The starting design is a nanobody that sits against helices and loops of the bacterial cation tolerance protein CutA, using all three of its binding loops (CDRs) and part of its framework. The structures here are computed, so every effect on binding is a prediction rather than a measurement.

Target: MEDQAIVVLVTAPDMETGREIGRILVEKKLAACANVISPVNSLFTWEGKINDEQEVLLIIKSRLSIFQDRLLPAILELHPYQVPEVLALPVLVGNPAYLEWIAESTAGEL

Starting nanobody: QVQLQESGGGLVQAGGSLRLSCAVSGIIIKNYLNYWYRQAPGKQRELVAIIGRSDFLYYADSAKGRFTISRDNTKNTVYLQMDNLKPEDTAVYYCNARQEHGSYWGQGTQVTVSS

Structure prediction before any mutation:
């Protein structure tokens, strides 16, 4: 809706997958930057059992205005999970030069 | 139980074409993301192309405009059409299928492009 900077949190099964997703999103100007953090222990209930799996976490810097129509669909196509964790958080405040860089880096067509 | 078998590699002169096939058994490929990778001697394995669950396609810069990934769900087979081949495309080519609880690799097929 607004041209608000966002941080998008995405978990991925391993470093190779996470780095591929991050690289492709940056190449397509859907993200300004993607951090890939490993290891992450993911604890959750599935089929009545507590699971404890090692994953990686992507921290993606992008813009709210492209999330629903461009960024989210691209992540869903690149992600091996049927229902991947993709959560957008607004950037309340930040270094103005960095925020400007996010906007410039995710400007489509150029 | 799950098997991915690449075929269609071989020796070809620069400028030529090859079509790689990845025949898959034990899983239904439309439920997976399907990938082609390649690895040249002494180099890291690199991504070549992805076909996603819908019409989404991705090509590495080295492949854009020359390679086409496709999928035939009735034959449970993934393809890589490679046109205008260059000596730099010489590598072992691997298919991969990936989902939450499975990442499956083929054995690879050699592609050699002579100058």
């Amino acid at each position: 809706m607004e041209d608000q900077a966002i941080v998008v949190l995405v978990t991925a099964p391993d470093m190779e997958t996470g780095r591929e997703i991050g690289r492709i999103l940056v190449e397509k100007k859907l993200a300004a930057c993607a951090n890939v953090i490993s290891p992450v222990n993911s604890l959750f209930t599935w089929e009545g059992k507590i699971n404890d799996e090692q994953e990686v976490l992507l921290i993606i810097k992008s813009r709210l205005s492209i999330f629903q129509d461009r960024l989210l669909p691209a992540i869903l196509e690149l992600h091996p999970y049927q229902v991947p964790e993709v959560l957008a958080l607004p950037v309340l405040v930040g270094n103005p030069a960095y925020l400007e860089w996010i906007a410039e880096s995710t400007a489509g067509e150029l | 139980q799950v098997q991915l078998q690449e075929s269609g590699g071989g020796l070809v002169q620069a400028g030529g074409s090859l079509r790689l096939s990845c025949a898959v058994s034990g899983i239904i490929i439309k439920n997976y993301l399907n990938y082609w990778y390649r690895q040249a001697p002494g180099k890291q394995r690199e991504l070549v192309a992805i076909i996603g669950r819908s019409d989404f396609l991705y090509y590495a810069d080295s492949a854009k405009g020359r390679f086409t990934i496709s999928r035939d769900n009735t034959k449970n087979t993934v393809y890589l059409q490679m046109d205008n081949l260059k000596p730099e495309d010489t590598a072992v080519y691997y298919c991969n299928a990936r989902q939450e609880h499975g990442s499956y690799w083929g054995q690879g097929t050699q592609v050699t492009v002579s100058s």

Numbering runs sequentially along each chain, not by an antibody scheme. The binder's Tyr37, Arg45 and Arg98 meet an acidic patch made of target Glu16, Thr17 and Glu20. CDR2 spans target Ile24, Glu27, Lys28 and the stretch from Glu77 to Pro80, while the binder's Leu33 and Glu100 lie along the target's His79 to Gln82 loop.

The first design combines Asn31His, Leu33Met, Gln99Phe and Glu100Ile. Asn31 has no lasting contact, Leu33 rests on target Leu78, His79 and Pro80, Gln99 grazes target Pro80, and Glu100 meets target Tyr81 and Gln82. It is predicted to bind far worse than the start. The nanobody cannot be placed reliably, and no single swap can be blamed.

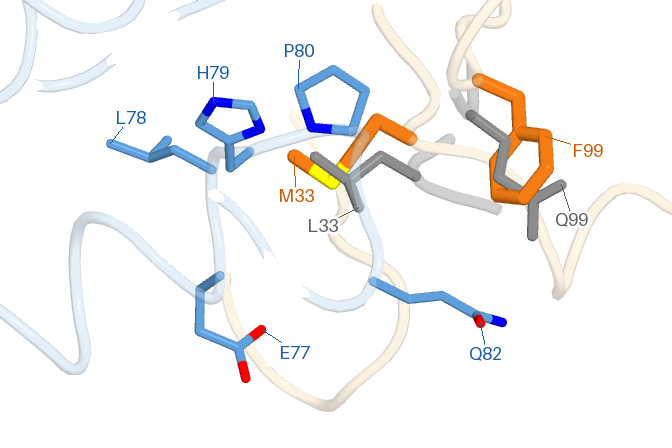
Leu33Met and Gln99Phe near target Leu78, Pro80 and Gln82, with old side chains gray, new ones orange and target residues blue. Only one of the repeated predictions is pictured each time, with dashes for its possible hydrogen bonds; the discussion ignores those that don't recur across predictions.

Glu100Phe changes only the CDR3 glutamate, which lies against target Tyr81 and hydrogen-bonds to the backbone of target Gln82. Predicted binding is far worse, with no dependable placement. A ring probably cannot replace that polar link.

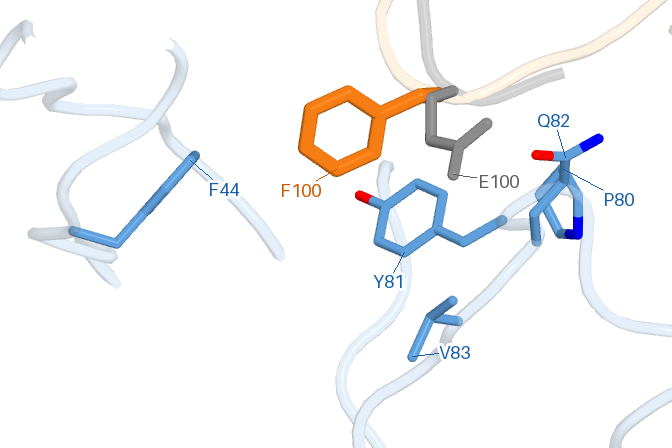
Glu100Phe beside target Pro80, Tyr81 and Gln82.

Gly52Ser adds a small side chain in CDR2, where glycine only brushes target Glu77. This design is predicted to bind better and becomes the best design so far. Ser52 nestles against that glutamate and hydrogen-bonds to it, which apparently outweighs a lost contact between binder Phe56 and target Leu78.

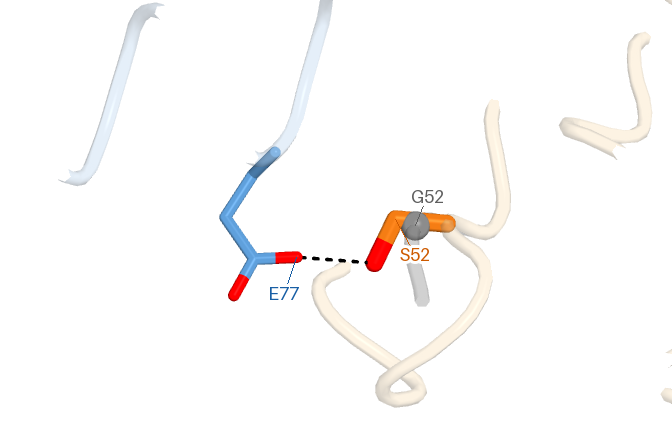
Gly52Ser next to target Glu77.

With Ser52 carried forward, Glu100Gln turns the acid lying against target Tyr81 into an amide. The result is predicted to bind far worse, and its position becomes uncertain. Glutamine is nearly the same size, so this and the phenylalanine result suggest that the carboxylate itself matters.

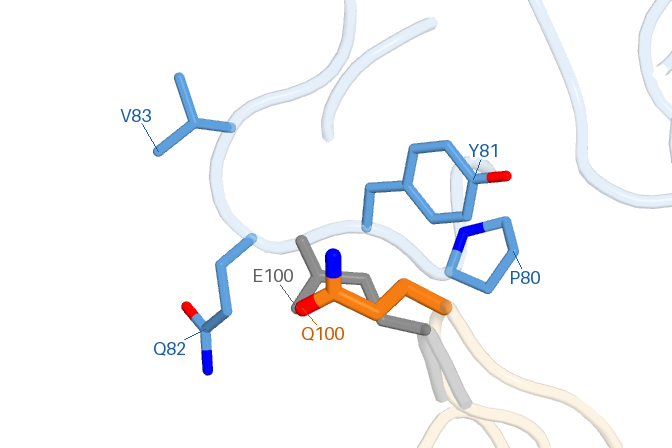
Glu100Gln overlaid on the earlier pose, near target Tyr81 and Gln82.

Asn34Met alters a CDR1 residue with no stable target contact. Predicted binding is better, and the swap joins Ser52 in the best design so far. Met34 makes no stable contact either, but binder His101 now leans on target Pro13 and Tyr81. The effect may be indirect, through how the loops are supported.

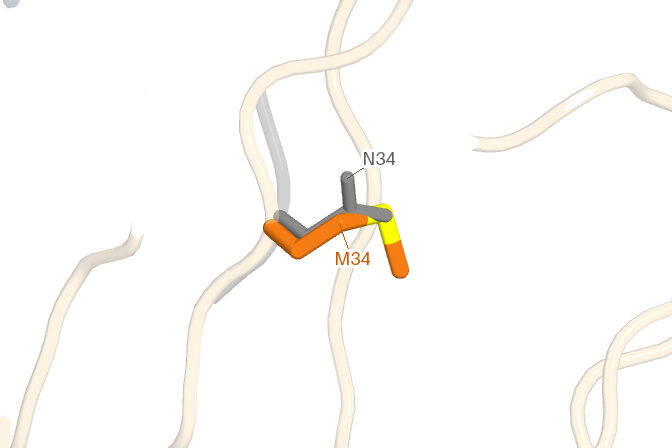
Asn34Met, with no target residue near enough to show.

Tyr35Phe, Ile50Thr, Phe56Trp and Arg98Tyr come together. Tyr35 skims target Glu20 and Leu78, Ile50 skims target Ile24 and Leu78, and Phe56 rests on target Glu77. Arg98 forms salt bridges with target Glu16 and Glu20 and a hydrogen bond with Thr17. The combination is predicted to bind far worse, with no clear docking position. Losing the arginine's charge pairing is a plausible cause, though it is not isolated.

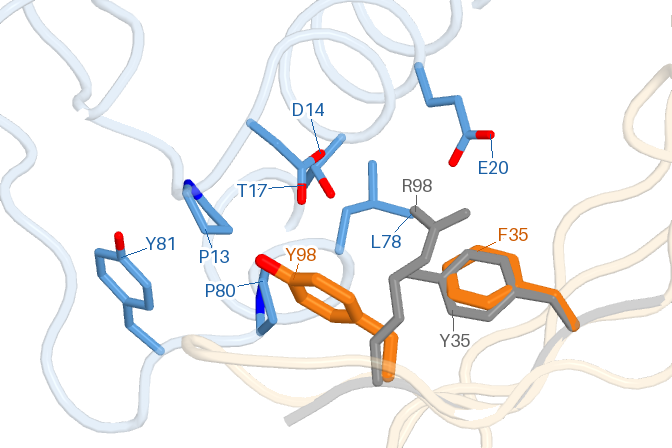
Arg98Tyr and Tyr35Phe overlaid on the earlier pose, near target Thr17, Glu20 and Leu78.

Tyr58Ser shortens a CDR2 residue that covers target Ile24 and hydrogen-bonds to target Glu27. Modeled binding is far worse, and no reliable pose emerges. Serine keeps a hydroxyl but is probably too short to do either job.

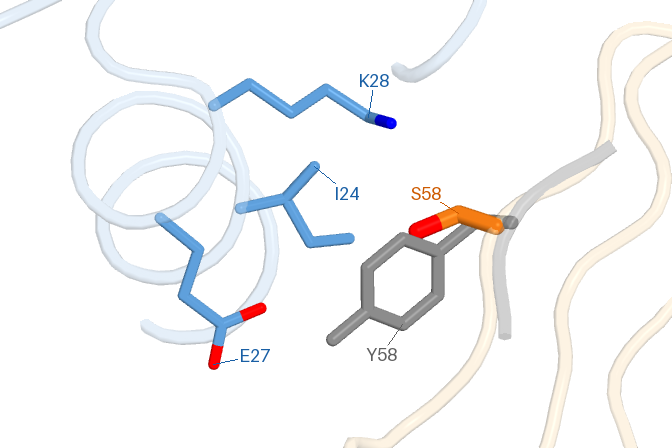
Tyr58Ser with target Ile24, Glu27 and Lys28.

Another design brings Ser52His, Arg53Glu, Tyr58Asn and Arg98Lys. On the target, Ser52 bonds to Glu77, Arg53 to the Leu76 and His79 backbone, Tyr58 to Glu27, and Arg98 to the acidic patch. It is predicted to bind far worse and has no trustworthy placement. With so many polar contacts disturbed, whether lysine could stand in for Arg98 stays open.

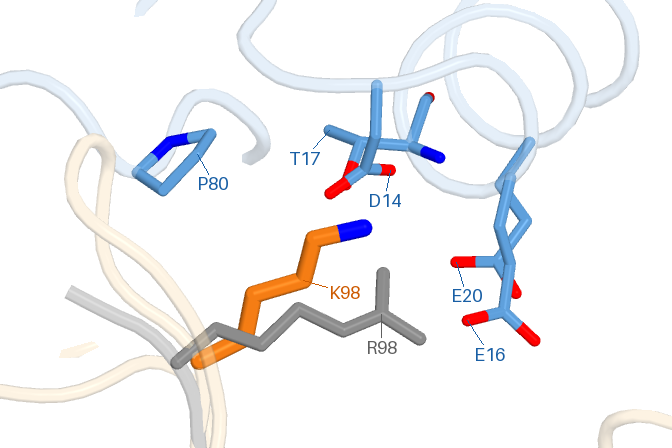
Arg98Lys superimposed on the earlier pose, by target Glu16, Thr17 and Glu20.

Ser52Tyr replaces the serine bonded to target Glu77 with an aromatic residue. Binding is predicted to be far worse, leaving the arrangement unresolved. A spot that accepts glycine and serine likely lacks room for a ring.

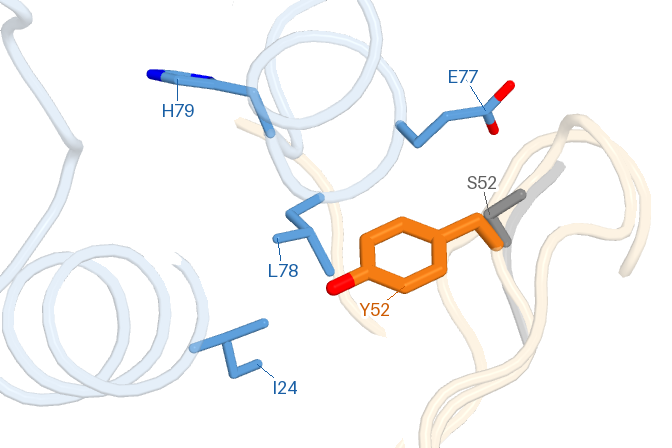
Ser52Tyr overlaid on the earlier pose, beside target Glu77 and Leu78.

Next come Tyr35Arg, Ser52Pro, Phe56Ile and Tyr58Phe. Tyr35 lightly meets target Glu20 and Leu78, Ser52 and Phe56 contact target Glu77, and Tyr58 spans target Ile24 and Glu27. This set is predicted to bind far worse, without a settled pose. Lost hydroxyls or a proline-constrained CDR2 could each contribute.

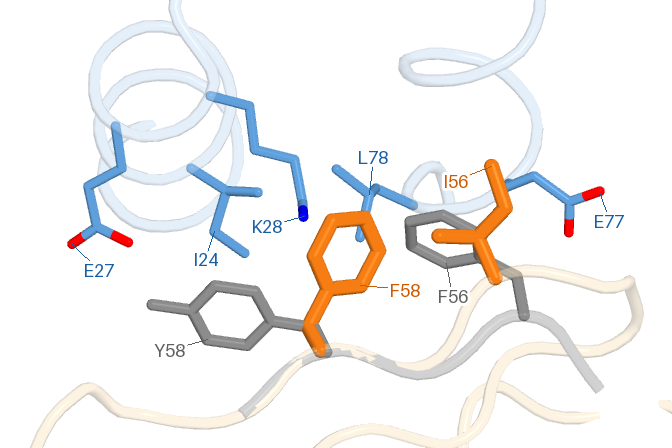
Tyr58Phe and Phe56Ile set on the earlier pose, near target Ile24, Glu27 and Glu77.

Tyr35Asp puts an acid where the tyrosine grazes target Glu20 and Leu78. The prediction is far worse binding, with the nanobody's placement in doubt. Aspartate may repel target Glu20, or the ring may support the binder's own structure more than its faint contacts suggest.

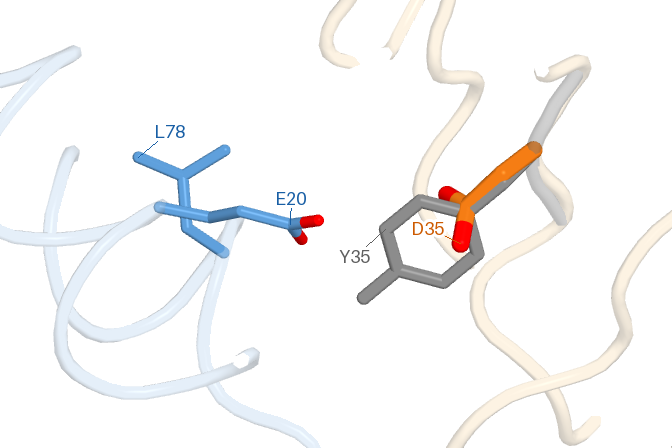
Tyr35Asp overlaid on the earlier pose, by target Glu20 and Leu78.

Tyr58Phe, now alone, keeps the ring over target Ile24 and removes the hydroxyl bonded to target Glu27. It is predicted to bind worse. Phe58 touches target Ile24, Glu77 and Leu78, but the wider contact seemingly does not repay the missing hydrogen bond.

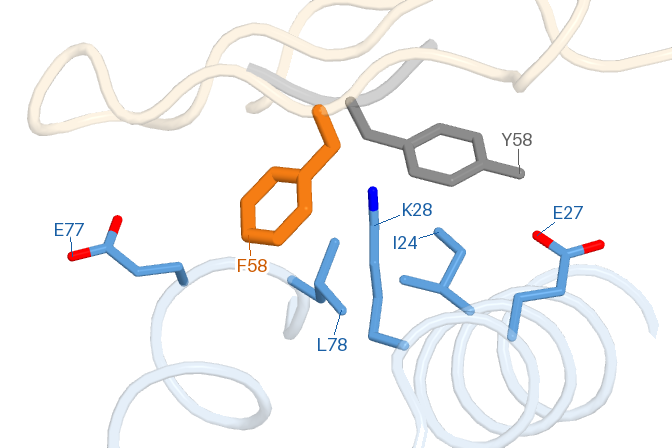
Tyr58Phe among target Ile24, Glu27, Glu77 and Leu78.

Ile28Asn, Phe56Trp, His101Lys and Gly102Asp are spread across the three loops. Ile28 and Gly102 have no lasting target contact, Phe56 rests on target Glu77, and His101 lies against target Pro13 and Tyr81, hydrogen-bonding to target Glu53 and Tyr81. Together the swaps give a design predicted to bind better, and all four enter the best design so far.

Trp56 spreads over target Lys28, Glu77 and Leu78. Lys101 forms a salt bridge with target Glu53 and a hydrogen bond to the backbone of target Gln54, while Asn28 and Asp102 find no stable partner on the target. The broader ring and new charge pair are plausible contributors, but neither is tested alone. Phe56Trp also appeared in an earlier losing set, a reminder that a group's outcome says little about each member.

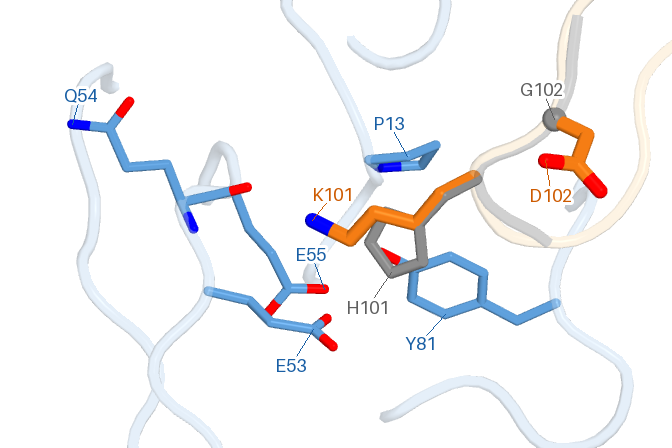
His101Lys and Gly102Asp near target Pro13, Glu53, Gln54 and Tyr81.

On that background come Leu33Thr, Ser52Tyr, Tyr58Phe and Arg98Gln. On the target, Leu33 contacts His79 and Pro80, Ser52 holds Glu77, Tyr58 meets Ile24 and Glu27, and Arg98 pairs with the acidic patch. Predicted binding is far worse, and no convincing complex forms. Ser52Tyr and Tyr58Phe were each setbacks alone, so the other two swaps cannot be judged.

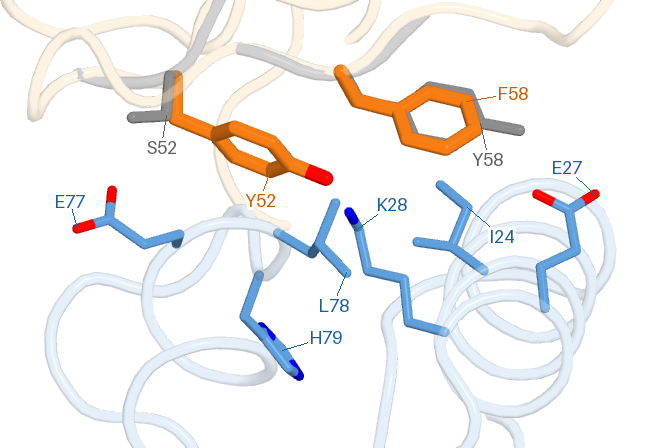
Ser52Tyr and Tyr58Phe superimposed on the earlier pose, near target Ile24, Glu27 and Glu77.

Gln99Trp enlarges a CDR3 residue that just reaches target Pro80. The design is predicted to bind about as well as before, so Gln99 stays. Trp99 settles against target Gln82, but an added contact need not bring a gain.

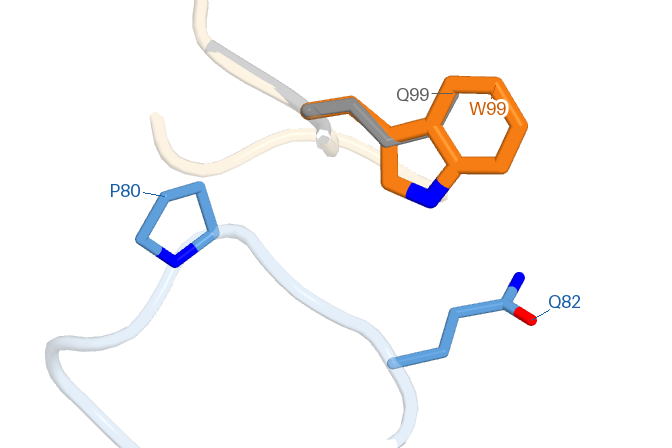
Gln99Trp beside target Pro80 and Gln82.

Tyr58Asp trades the ring on target Ile24, and its bond to target Glu27, for a short acid. This one is predicted to bind worse. Asp58 gains a salt bridge with target Lys28 but sits near the like charge of target Glu27. The bridge may partly offset that repulsion and the lost ring, a compensation serine could not offer.

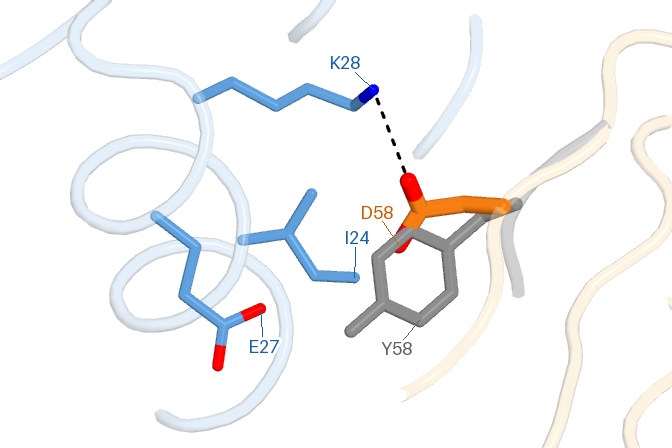
Tyr58Asp facing target Ile24, Glu27 and Lys28.

Leu33Tyr, Tyr35Phe, Arg53Thr and Ser54Glu are tried jointly. On the target, Leu33 lies against His79 and Pro80, Tyr35 skims Glu20 and Leu78, Arg53 bonds to the backbone, and Ser54 bonds to Glu77. The design is predicted to bind far worse and cannot be positioned with confidence. An acid beside target Glu77 is one suspect, and the missing arginine another.

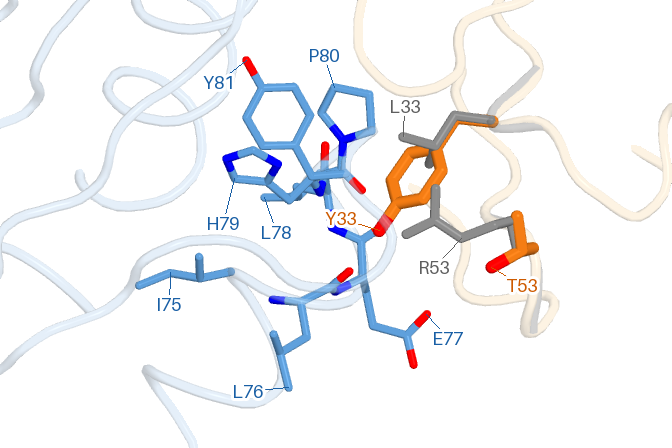
Leu33Tyr and Arg53Thr overlaid on the earlier pose, near target Leu76, His79 and Pro80.

Lys30Arg exchanges one positive residue for another at a CDR1 site with no lasting target contact. Predicted binding is essentially unchanged, and Lys30 is kept. The arginine also finds no stable partner, which probably explains the indifference.

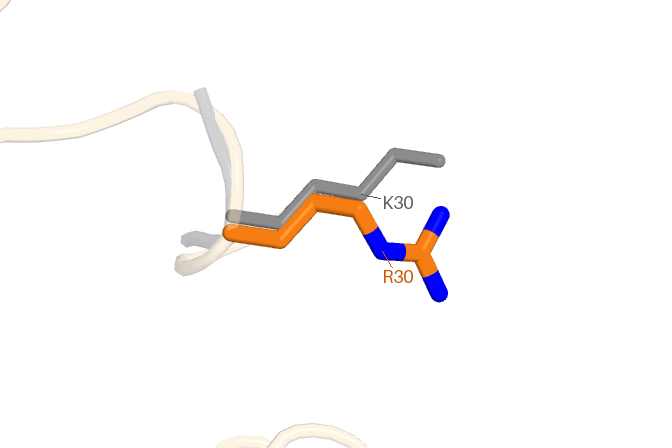
Lys30Arg, with no target residue close enough to draw.

Arg53Leu puts a hydrophobic side chain where arginine hydrogen-bonds to the backbone of target Leu76, His79 and Pro80. It is predicted to bind far worse. Leu53 keeps no steady hold on the target. Arginine likely serves backbone carbonyls exposed where the target helix ends, and leucine's side chain has no donors to offer them.

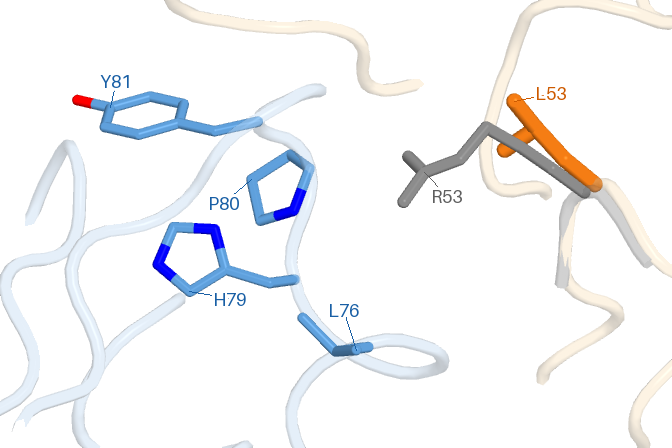
Arg53Leu near target Leu76, His79 and Pro80.

The best design overall carries Ile28Asn, Asn34Met, Gly52Ser, Phe56Trp, His101Lys and Gly102Asp. It is predicted to bind far better than the start, with a confidently modeled interface.

Final nanobody: QVQLQESGGGLVQAGGSLRLSCAVSGINIKNYLMYWYRQAPGKQRELVAIISRSDWLYYADSAKGRFTISRDNTKNTVYLQMDNLKPEDTAVYYCNARQEKDSYWGQGTQVTVSS

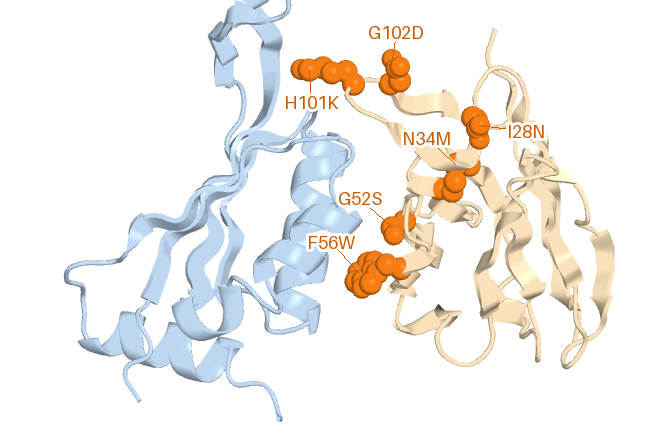
The whole final complex, with the target pale blue, the binder pale orange and side chains that differ from the start as orange spheres.

The predictions favor a binder that meets CutA's glutamates and exposed backbone with well-placed polar groups. The clearest evidence is in CDR2: a small hydroxyl at 52 for target Glu77, arginine at 53 for the backbone at the helix end, and tyrosine at 58, offering both a ring to target Ile24 and a hydroxyl to target Glu27. Single swaps also support glutamate at 100 beside target Tyr81 and Gln82, tyrosine over an acid at 35, and methionine at 34, which seems to act indirectly.

Other preferences rest on modeled contacts or grouped swaps. The binder's Tyr37, Arg45 and Arg98 serve the acidic patch, Leu33 covers target His79 and Pro80, and Ser54 adds a bond to target Glu77. A broad ring at 56 suits target Lys28, Glu77 and Leu78, and lysine at 101 complements target Glu53. The predictions argue against bulk at 52, a hydrophobic replacement at 53, acids at 35 or 58, and even conservative-looking swaps that remove the hydroxyl of binder Tyr58 or the charge of binder Glu100.